The binder covered a patch of helices and loops on a DUF4065 domain-containing protein from Mycobacteriales, where methionines and aromatic side chains lay among polar and charged ones. It was a 63-residue minibinder that met this surface with three helices and adjoining loops. Nothing was measured: all structures and outcomes here were computed.

Target sequence: MASVHDVAAYLVDKFGVLGTMKLEKLAYYSQAWWVARNSVPLFPEHLEAWRMGPVCPELYVCHRRQNFVDSWAWGDVDALTSVEKQHIDAIADVYGAYSGFRLGDMTHQERPWNIAMAKGQNSTIEIEDMRSFFRERDTAGA

Starting binder sequence: MDLEEIIKKIESMDKEEAKKYYSDLFSILMYPNGVKNDEELEIVKKGMKFIASRFGLEYLLNQ

Backbone model:
Amino acid sequence: MASVHDVAAYLVDKFGVLGTMKLEKLAYYSQAWWVARNSVPLFPEHLEAWRMGPVCPELYVCHRRQNFVDSWAWGDVDALTSVEKQHIDAIADVYGAYSGFRLGDMTHQERPWNIAMAKGQNSTIEIEDMRSFFRERDTAGA
Amino acid sequence: MDLEEIIKKIESMDKEEAKKYYSDLFSILMYPNGVKNDEELEIVKKGMKFIASRFGLEYLLNQ
């Protein structure tokens, strides 16, 4: 199973320089779509509903107070399978043109963040809520 | 939190002070308890946009 740090390293390497809010949202969408399509999480680290959208605290502690990162020393891109890399590439293709602020606004319109936020700030975004919502979105787009 | 006070504070800064203040505001947005409600969220966002516009730091808004 990949770590969220391996996903982050892959994303940062792909973009060269990546906004930290955007990094968090791309990691979220990577997980959400993966679990919707594979019924298991991409990475074991949990996500929380923060006011600006989903955040992985394991990532946050490594980039706090930074606006951009150009490397991610905590992850290894070679720990990802080719299927996992292809998935993250597709996520970057769909979402990568949006700013982190715009992506955050998009998550505010989606059930997984709203269900968790209703329980309180920084509540866990549940895997099953991501699976359910993004499975519906996937089948609607088919 | 008061947008007029934030704007006046920014107006007294040089570029390096403003970059540091931008990072402080960014941290407030990112903290789970940094802002209490949507009104405060919008005030912090407006402060960040004002810094970016005033000091030519618009690249920071593309995070």

Each design added mutations to the best binder so far and was compared with it.

Y22I+K45F was flagged for a predicted loss of affinity. Binder Tyr22 in helix 2 had rested against target Asn67, and Lys45 in helix 3 against target Met52. With both made purely hydrophobic, the binder could not be placed reliably, so the starting design stayed.

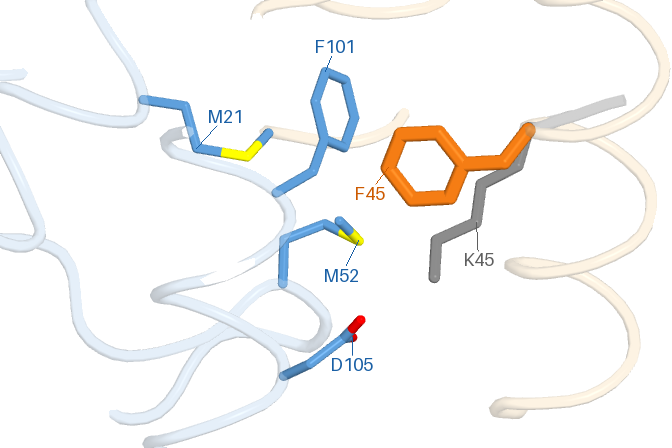
K45F overlaid on the earlier pose near target Met52, Phe101 and Asp105, with the old side chain gray, the new one orange and target residues blue. In every panel, a dashed line is a polar contact in that particular model; the text follows the consensus of the predictions, so the two can differ.

Y31R+L60I left the predicted hold neither tighter nor looser and was not kept. Binder loop position 31 only grazed target Trp50 and Tyr60 with either side chain, while isoleucine in helix 4 preserved leucine's contact with target Phe68. Binder Val35 lost its backbone hydrogen bond to target Arg51 at no evident cost.

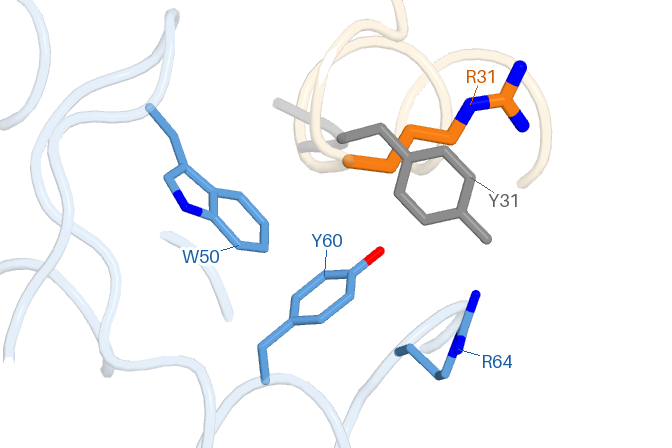
Y31R near target Trp50, Tyr60 and Arg64.

F26H+P32L lowered predicted affinity and was dropped. Binder Phe26 in helix 2 had leaned on target Met21, and the loop residue Pro32 on target Trp50 and Asn122. No dependable binding mode emerged, and either mutation could have been responsible.

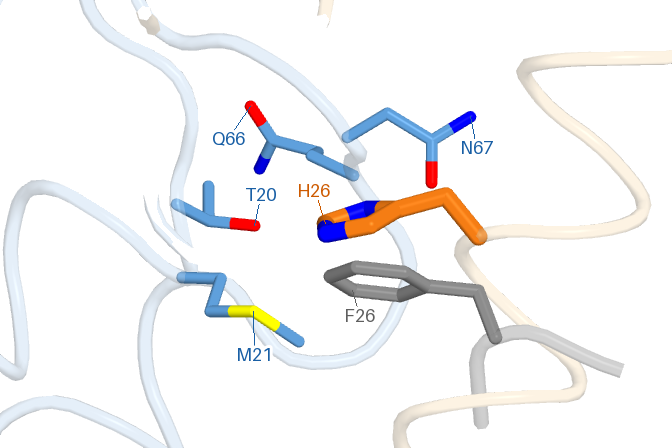
F26H near target Met21 and Asn67.

F26S+M30K+P32L appeared to compromise modelled binding and was discarded, its placement uncertain. Besides replacing the same two rings, it put a charge at binder Met30 in helix 2, which had nestled against target Met21 and Tyr60, probably poor company for a lysine.

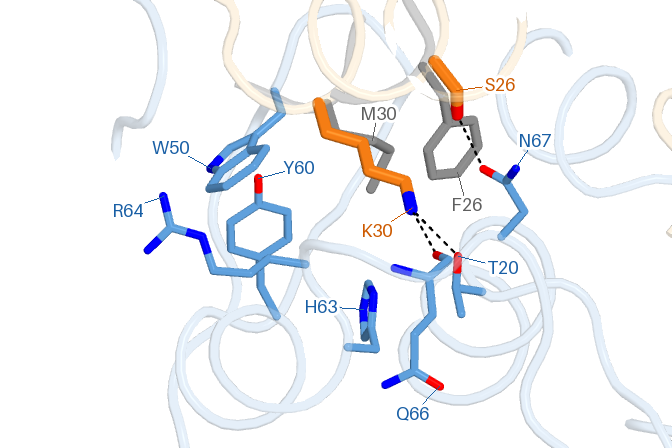
M30K and F26S near target Trp50, Tyr60 and Asn67.

The F26K+P32F variant was predicted to underperform the starting design, which remained the best so far. Again the complex was poorly defined. Proline restricts the backbone, so its removal may have loosened the binder loop beside target Trp50, although position 26 changed too.

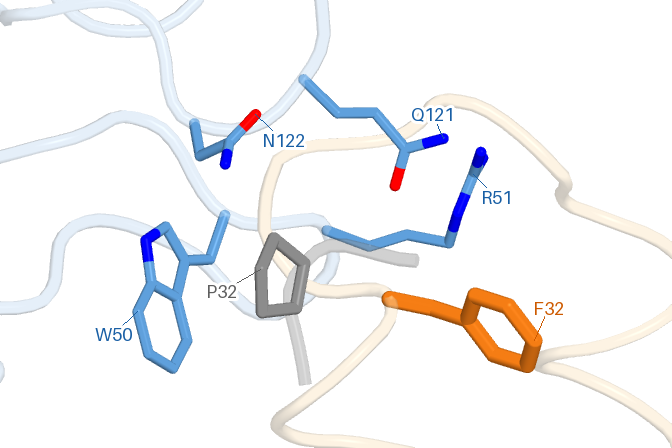
P32F overlaid on the earlier pose near target Trp50 and Asn122.

K36L+L41M was flagged as making little difference to predicted affinity and was not kept. Binder loop position 36 bonded to target Arg51 through its backbone, which leucine could do as well. Methionine in helix 3 touched target Arg51 and Met52, as Leu41 had.

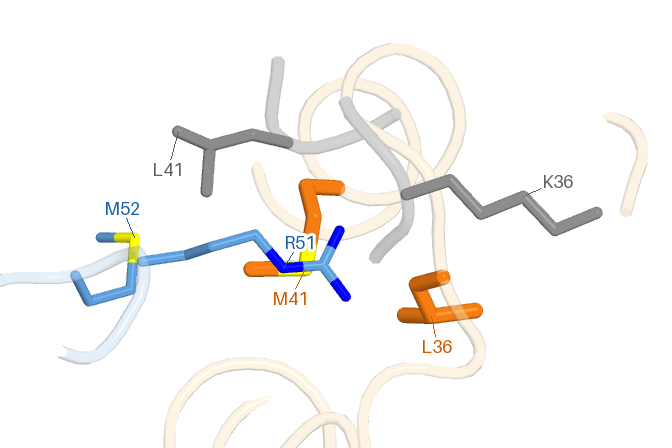
L41M and K36L near target Arg51 and Met52.

L29Y+K45R made the predicted hold much tighter and became the best design so far. In binder helix 2, Tyr29 kept leucine's contacts with target Met52 and Phe101 and also reached Met21. In helix 3, Arg45 gave up lysine's contact with target Met52, lay against Phe101 and formed a salt bridge with Asp105. A larger ring plausibly filled the hydrophobic patch better, while arginine suited an aromatic ring beside an acid, but their shares could not be separated.

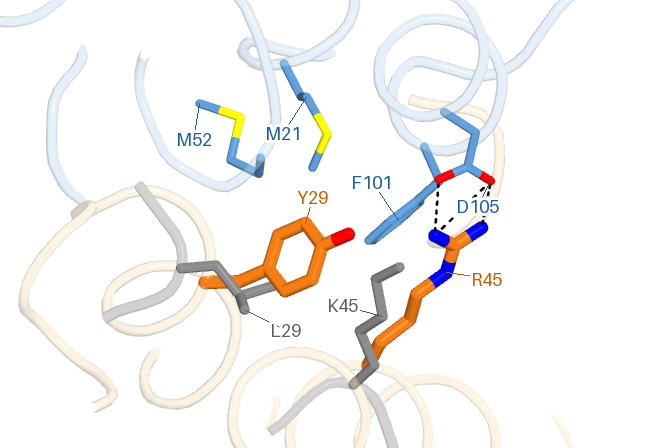
L29Y and K45R near target Met21, Met52, Phe101 and Asp105.

Against that new baseline, F26H+D38W raised predicted affinity and was carried forward. Binder His26 let go of target Met21 but added a hydrogen bond to Asn67, which phenylalanine had only touched. In helix 3, Trp38 traded aspartate's salt bridge with target Arg51 for contact with both Arg51 and Trp113, a natural setting for a broad aromatic ring. Binder Pro32 also gained contacts with target Arg51, Gln121 and Asn122. Histidine was thus acceptable at position 26, at least in this background.

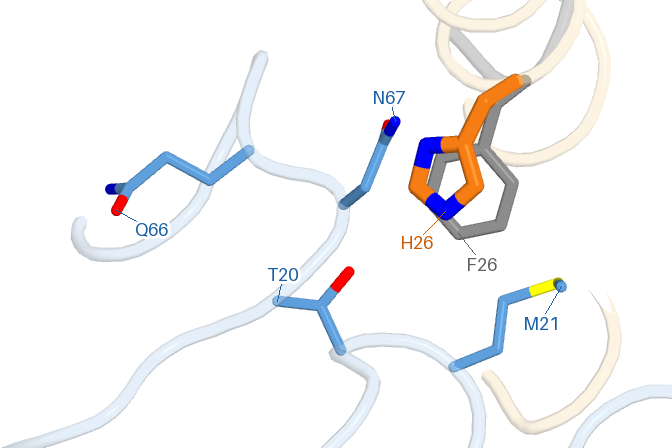
F26H near target Met21 and Asn67.

Y22E+Q63Y appeared to compromise modelled binding severely and was dropped. Binder Tyr22 had only skimmed target Asn67 and Phe101, while the terminal Gln63 had lain against target Phe68. These modest contacts did not explain why the binder lost any reliable placement.

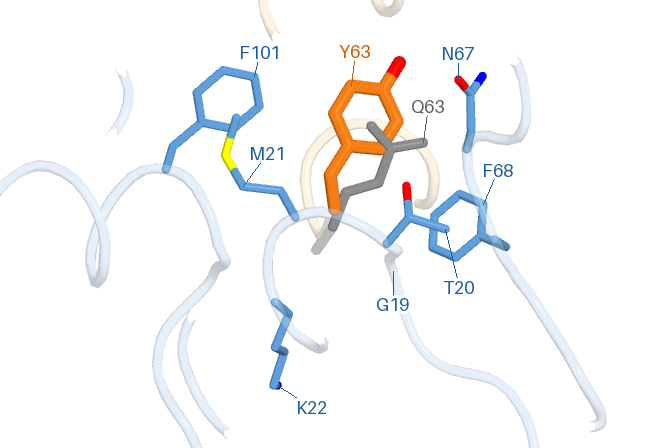
Q63Y near target Gly19, Lys22 and Phe68.

The Y29F+M30L+W38E variant was predicted to fall far short of the best design so far and was set aside. It removed the binder's Tyr29 hydroxyl, branched the side chain facing target Met21, Met52 and Tyr60, and took away the ring against target Arg51 and Trp113. No trustworthy complex resulted, and the cause could not be isolated.

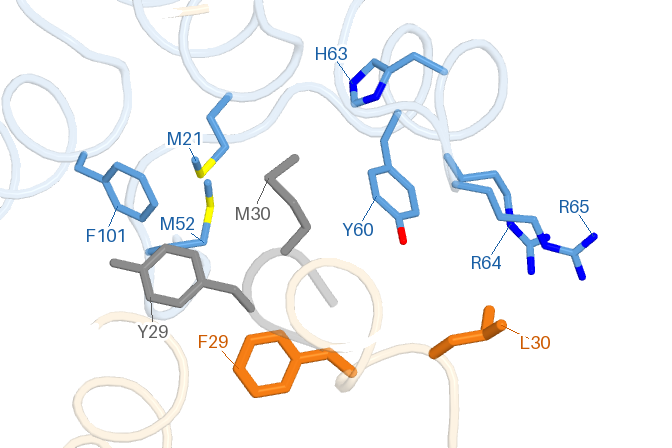
M30L and Y29F overlaid on the earlier pose near target Met21, Met52 and Phe101.

M30S+R45F+L61F was flagged for a large predicted loss and was not kept. Serine offered little of binder Met30's hydrophobic surface, phenylalanine could not pair with target Asp105, and Leu61 in helix 4 grew bulkier where it had touched target Phe101. Any of these might explain why the binder found no clear position.

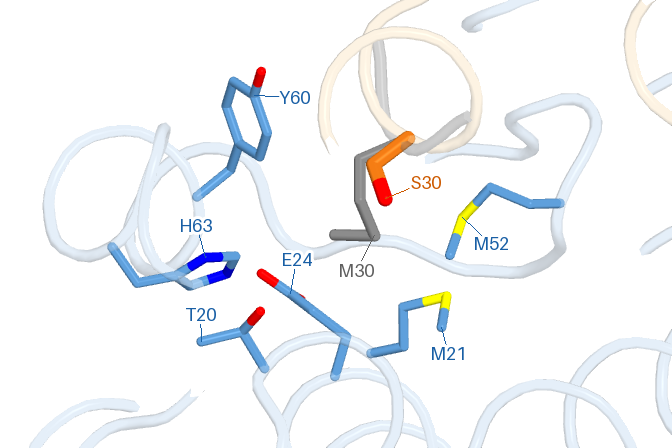
M30S overlaid on the earlier pose near target Met21, Met52 and Tyr60.

N33Q+V35E, both in the binder's central loop, made the predicted hold much looser and was discarded. Gln33 touched target Arg51 in place of asparagine's hydrogen bond to Gln121, and Glu35 lost valine's backbone bond to target Arg51. Binder Pro32 also came away from target Gln121, suggesting that the loop depended on a precise fit.

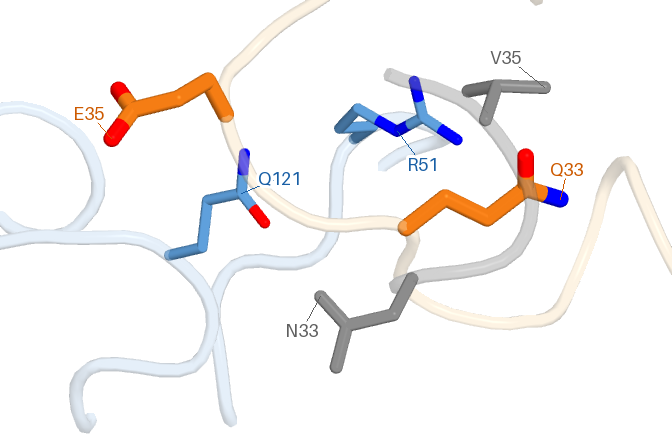
N33Q and V35E near target Arg51 and Gln121.

K36D+L60M sharply lowered predicted affinity and was dropped. Binder Met60 still met target Phe68, but Asp36 lost the backbone bond to target Arg51. Binder Pro32 lost its contact with target Trp50 and its bonds to Arg51 and Gln121. A disturbed loop seemed the likelier cause, and an acid near the arginine did not compensate.

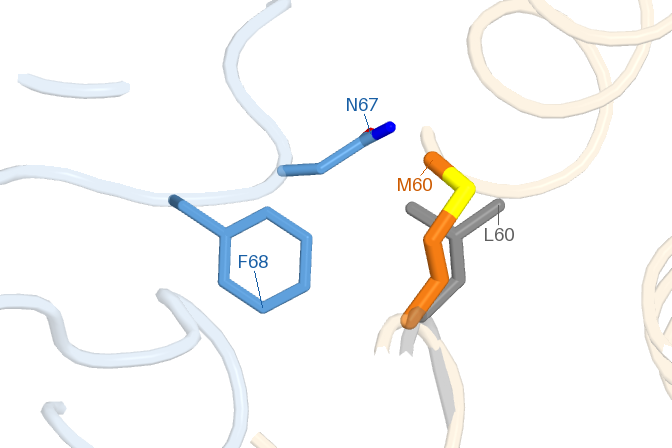
L60M near target Asn67 and Phe68.

M30S+V35A+Q63I appeared to weaken modelled binding and was not kept. Binder Ala35 retained the backbone bond to target Arg51, and Ile63 stayed against target Phe68 while adding a backbone bond to Gly19. Ser30, however, scarcely reached target Met21, Met52 and Tyr60, so lost hydrophobic contact was a plausible cause.

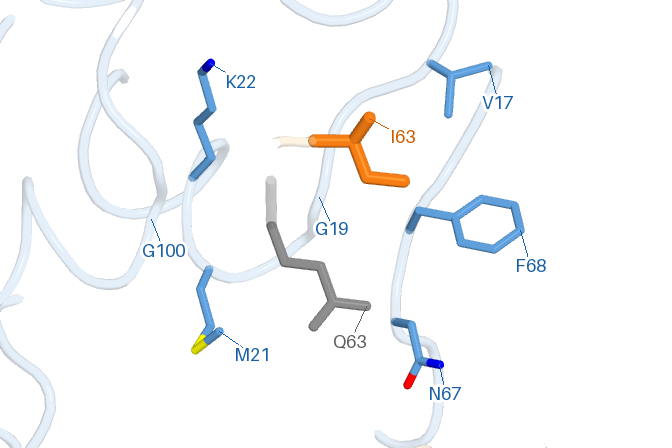
Q63I near target Gly19 and Phe68.

The S27A+R45K variant was predicted to underperform the best design so far, which stayed. Position 27 in binder helix 2 only brushed target Arg65 either way, and Lys45 kept both target Phe101 and the Asp105 salt bridge. The contacts did not explain the loss, though arginine's flat charged group may suit the ring better.

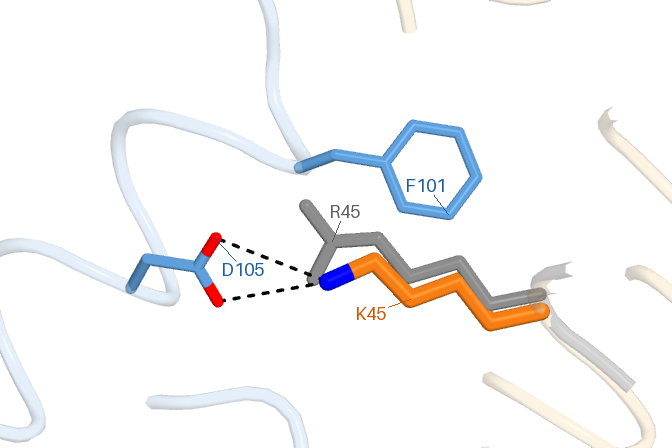
R45K near target Phe101 and Asp105.

M30Y+N33Y was flagged for a large predicted loss and was discarded, with no reliable placement. Bulky rings replaced binder Met30, which had fitted among target Met21, Met52 and Tyr60, and Asn33, which had bonded to target Gln121. Crowding at either site was possible.

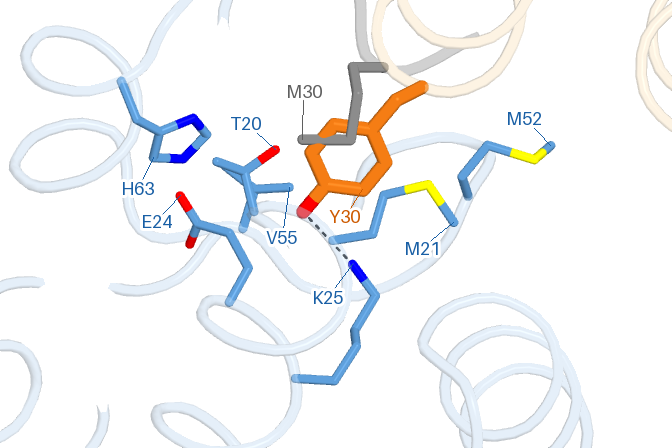
M30Y near target Met21, Met52 and His63.

Y31A+L41M+N62K tightened the predicted hold and became the best design so far. Binder Met41 touched target Met52 as well as Arg51, whereas Leu41 by then reached only Arg51. Binder Ala31 in the loop and Lys62 in helix 4 remained peripheral. Nearby, binder Pro32 took over from Met30 against target Tyr60, and both Pro32 and Asn33 bonded to target Asn122. Removing the tyrosine may have let the loop settle, but no mutation could be credited alone, and L41M had earlier been part of a neutral pair.

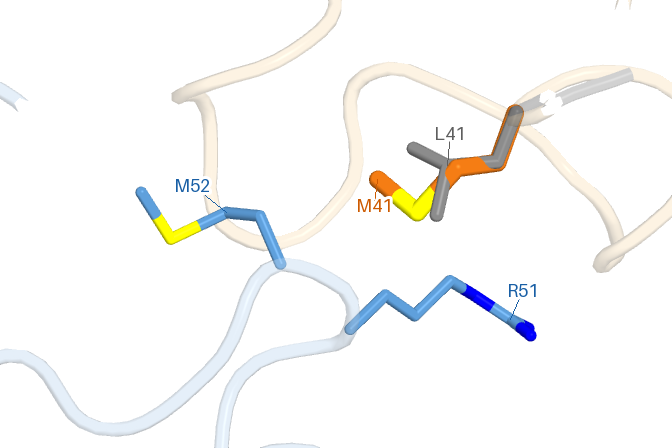
L41M near target Arg51 and Met52.

Y29W+Y59R lowered predicted affinity from that baseline and was dropped. Binder Trp29 touched the same target Met21, Met52 and Phe101 as tyrosine, and Arg59 in helix 4 merely grazed target Phe68, where Tyr59 had made no lasting contact. The contacts offered no clear explanation.

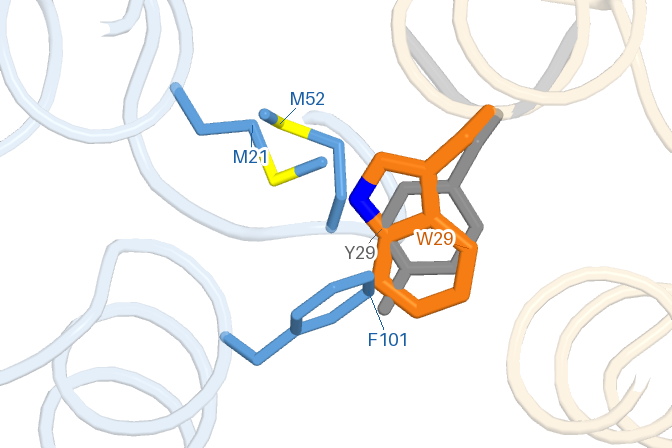
Y29W near target Met21, Met52 and Phe101.

P32A+K36Q+L60D appeared to compromise modelled binding severely and was not kept. Binder Pro32 had sat against target Trp50 and Tyr60 with backbone bonds to Gln121 and Asn122, and Lys36 had bonded to target Arg51. Binder Leu60 had covered target Phe68. Losing the proline and setting an acid against that ring could both have left the complex undefined.

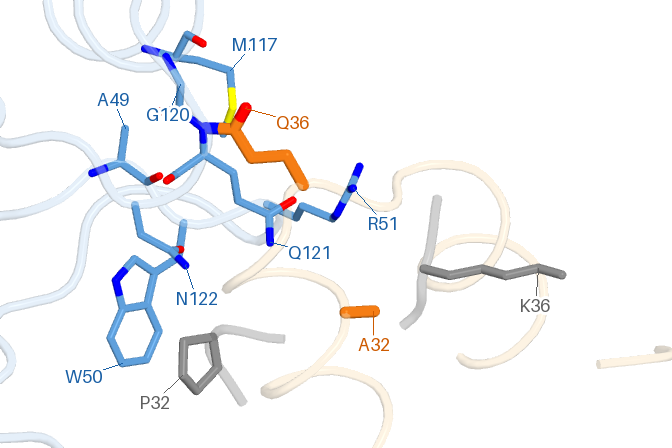
P32A and K36Q overlaid on the earlier pose near target Trp50, Arg51 and Gln121.

The best design overall carried F26H+L29Y+Y31A+D38W+L41M+K45R+N62K. Its interface was modelled with confidence, and it was predicted to bind far better than the start.

Final binder sequence: MDLEEIIKKIESMDKEEAKKYYSDLHSIYMAPNGVKNWEEMEIVRKGMKFIASRFGLEYLLKQ

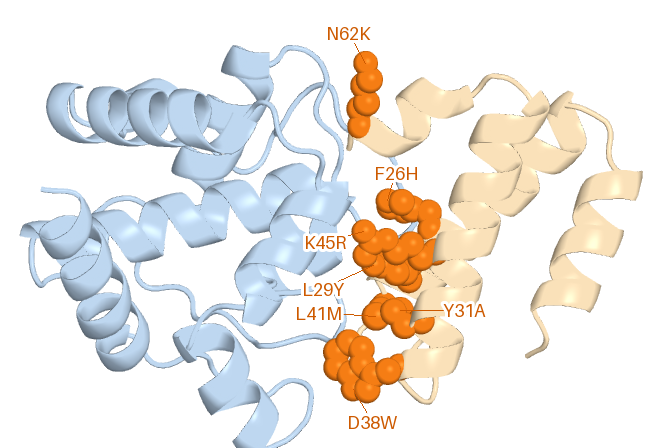
The final complex, with the target pale blue, the binder pale orange and side chains that differ from the start as orange spheres.

The predictions favored covering target Met21, Met52 and Phe101 with tyrosine at binder position 29 and flexible hydrophobic residues at 30, 41 and 48. Around this patch they favored binder Arg45 for target Phe101 and Asp105, Trp38 for target Arg51 and Trp113, and a hydrogen-bonding His26 for target Asn67. They also favored a binder loop with Pro32 against target Trp50 and Tyr60, Asn33 bonded to target Gln121 and Asn122, and the backbone of 36 bonded to target Arg51. Target Phe68 was covered by an aliphatic residue at binder position 60, with Gln63 alongside.

The predictions disfavored every design that replaced binder Met30 or Pro32, put phenylalanine at 45, lengthened Asn33 or introduced an acid at 35, 36 or 60. Because mutations always came in groups, these preferences described combinations more firmly than single residues.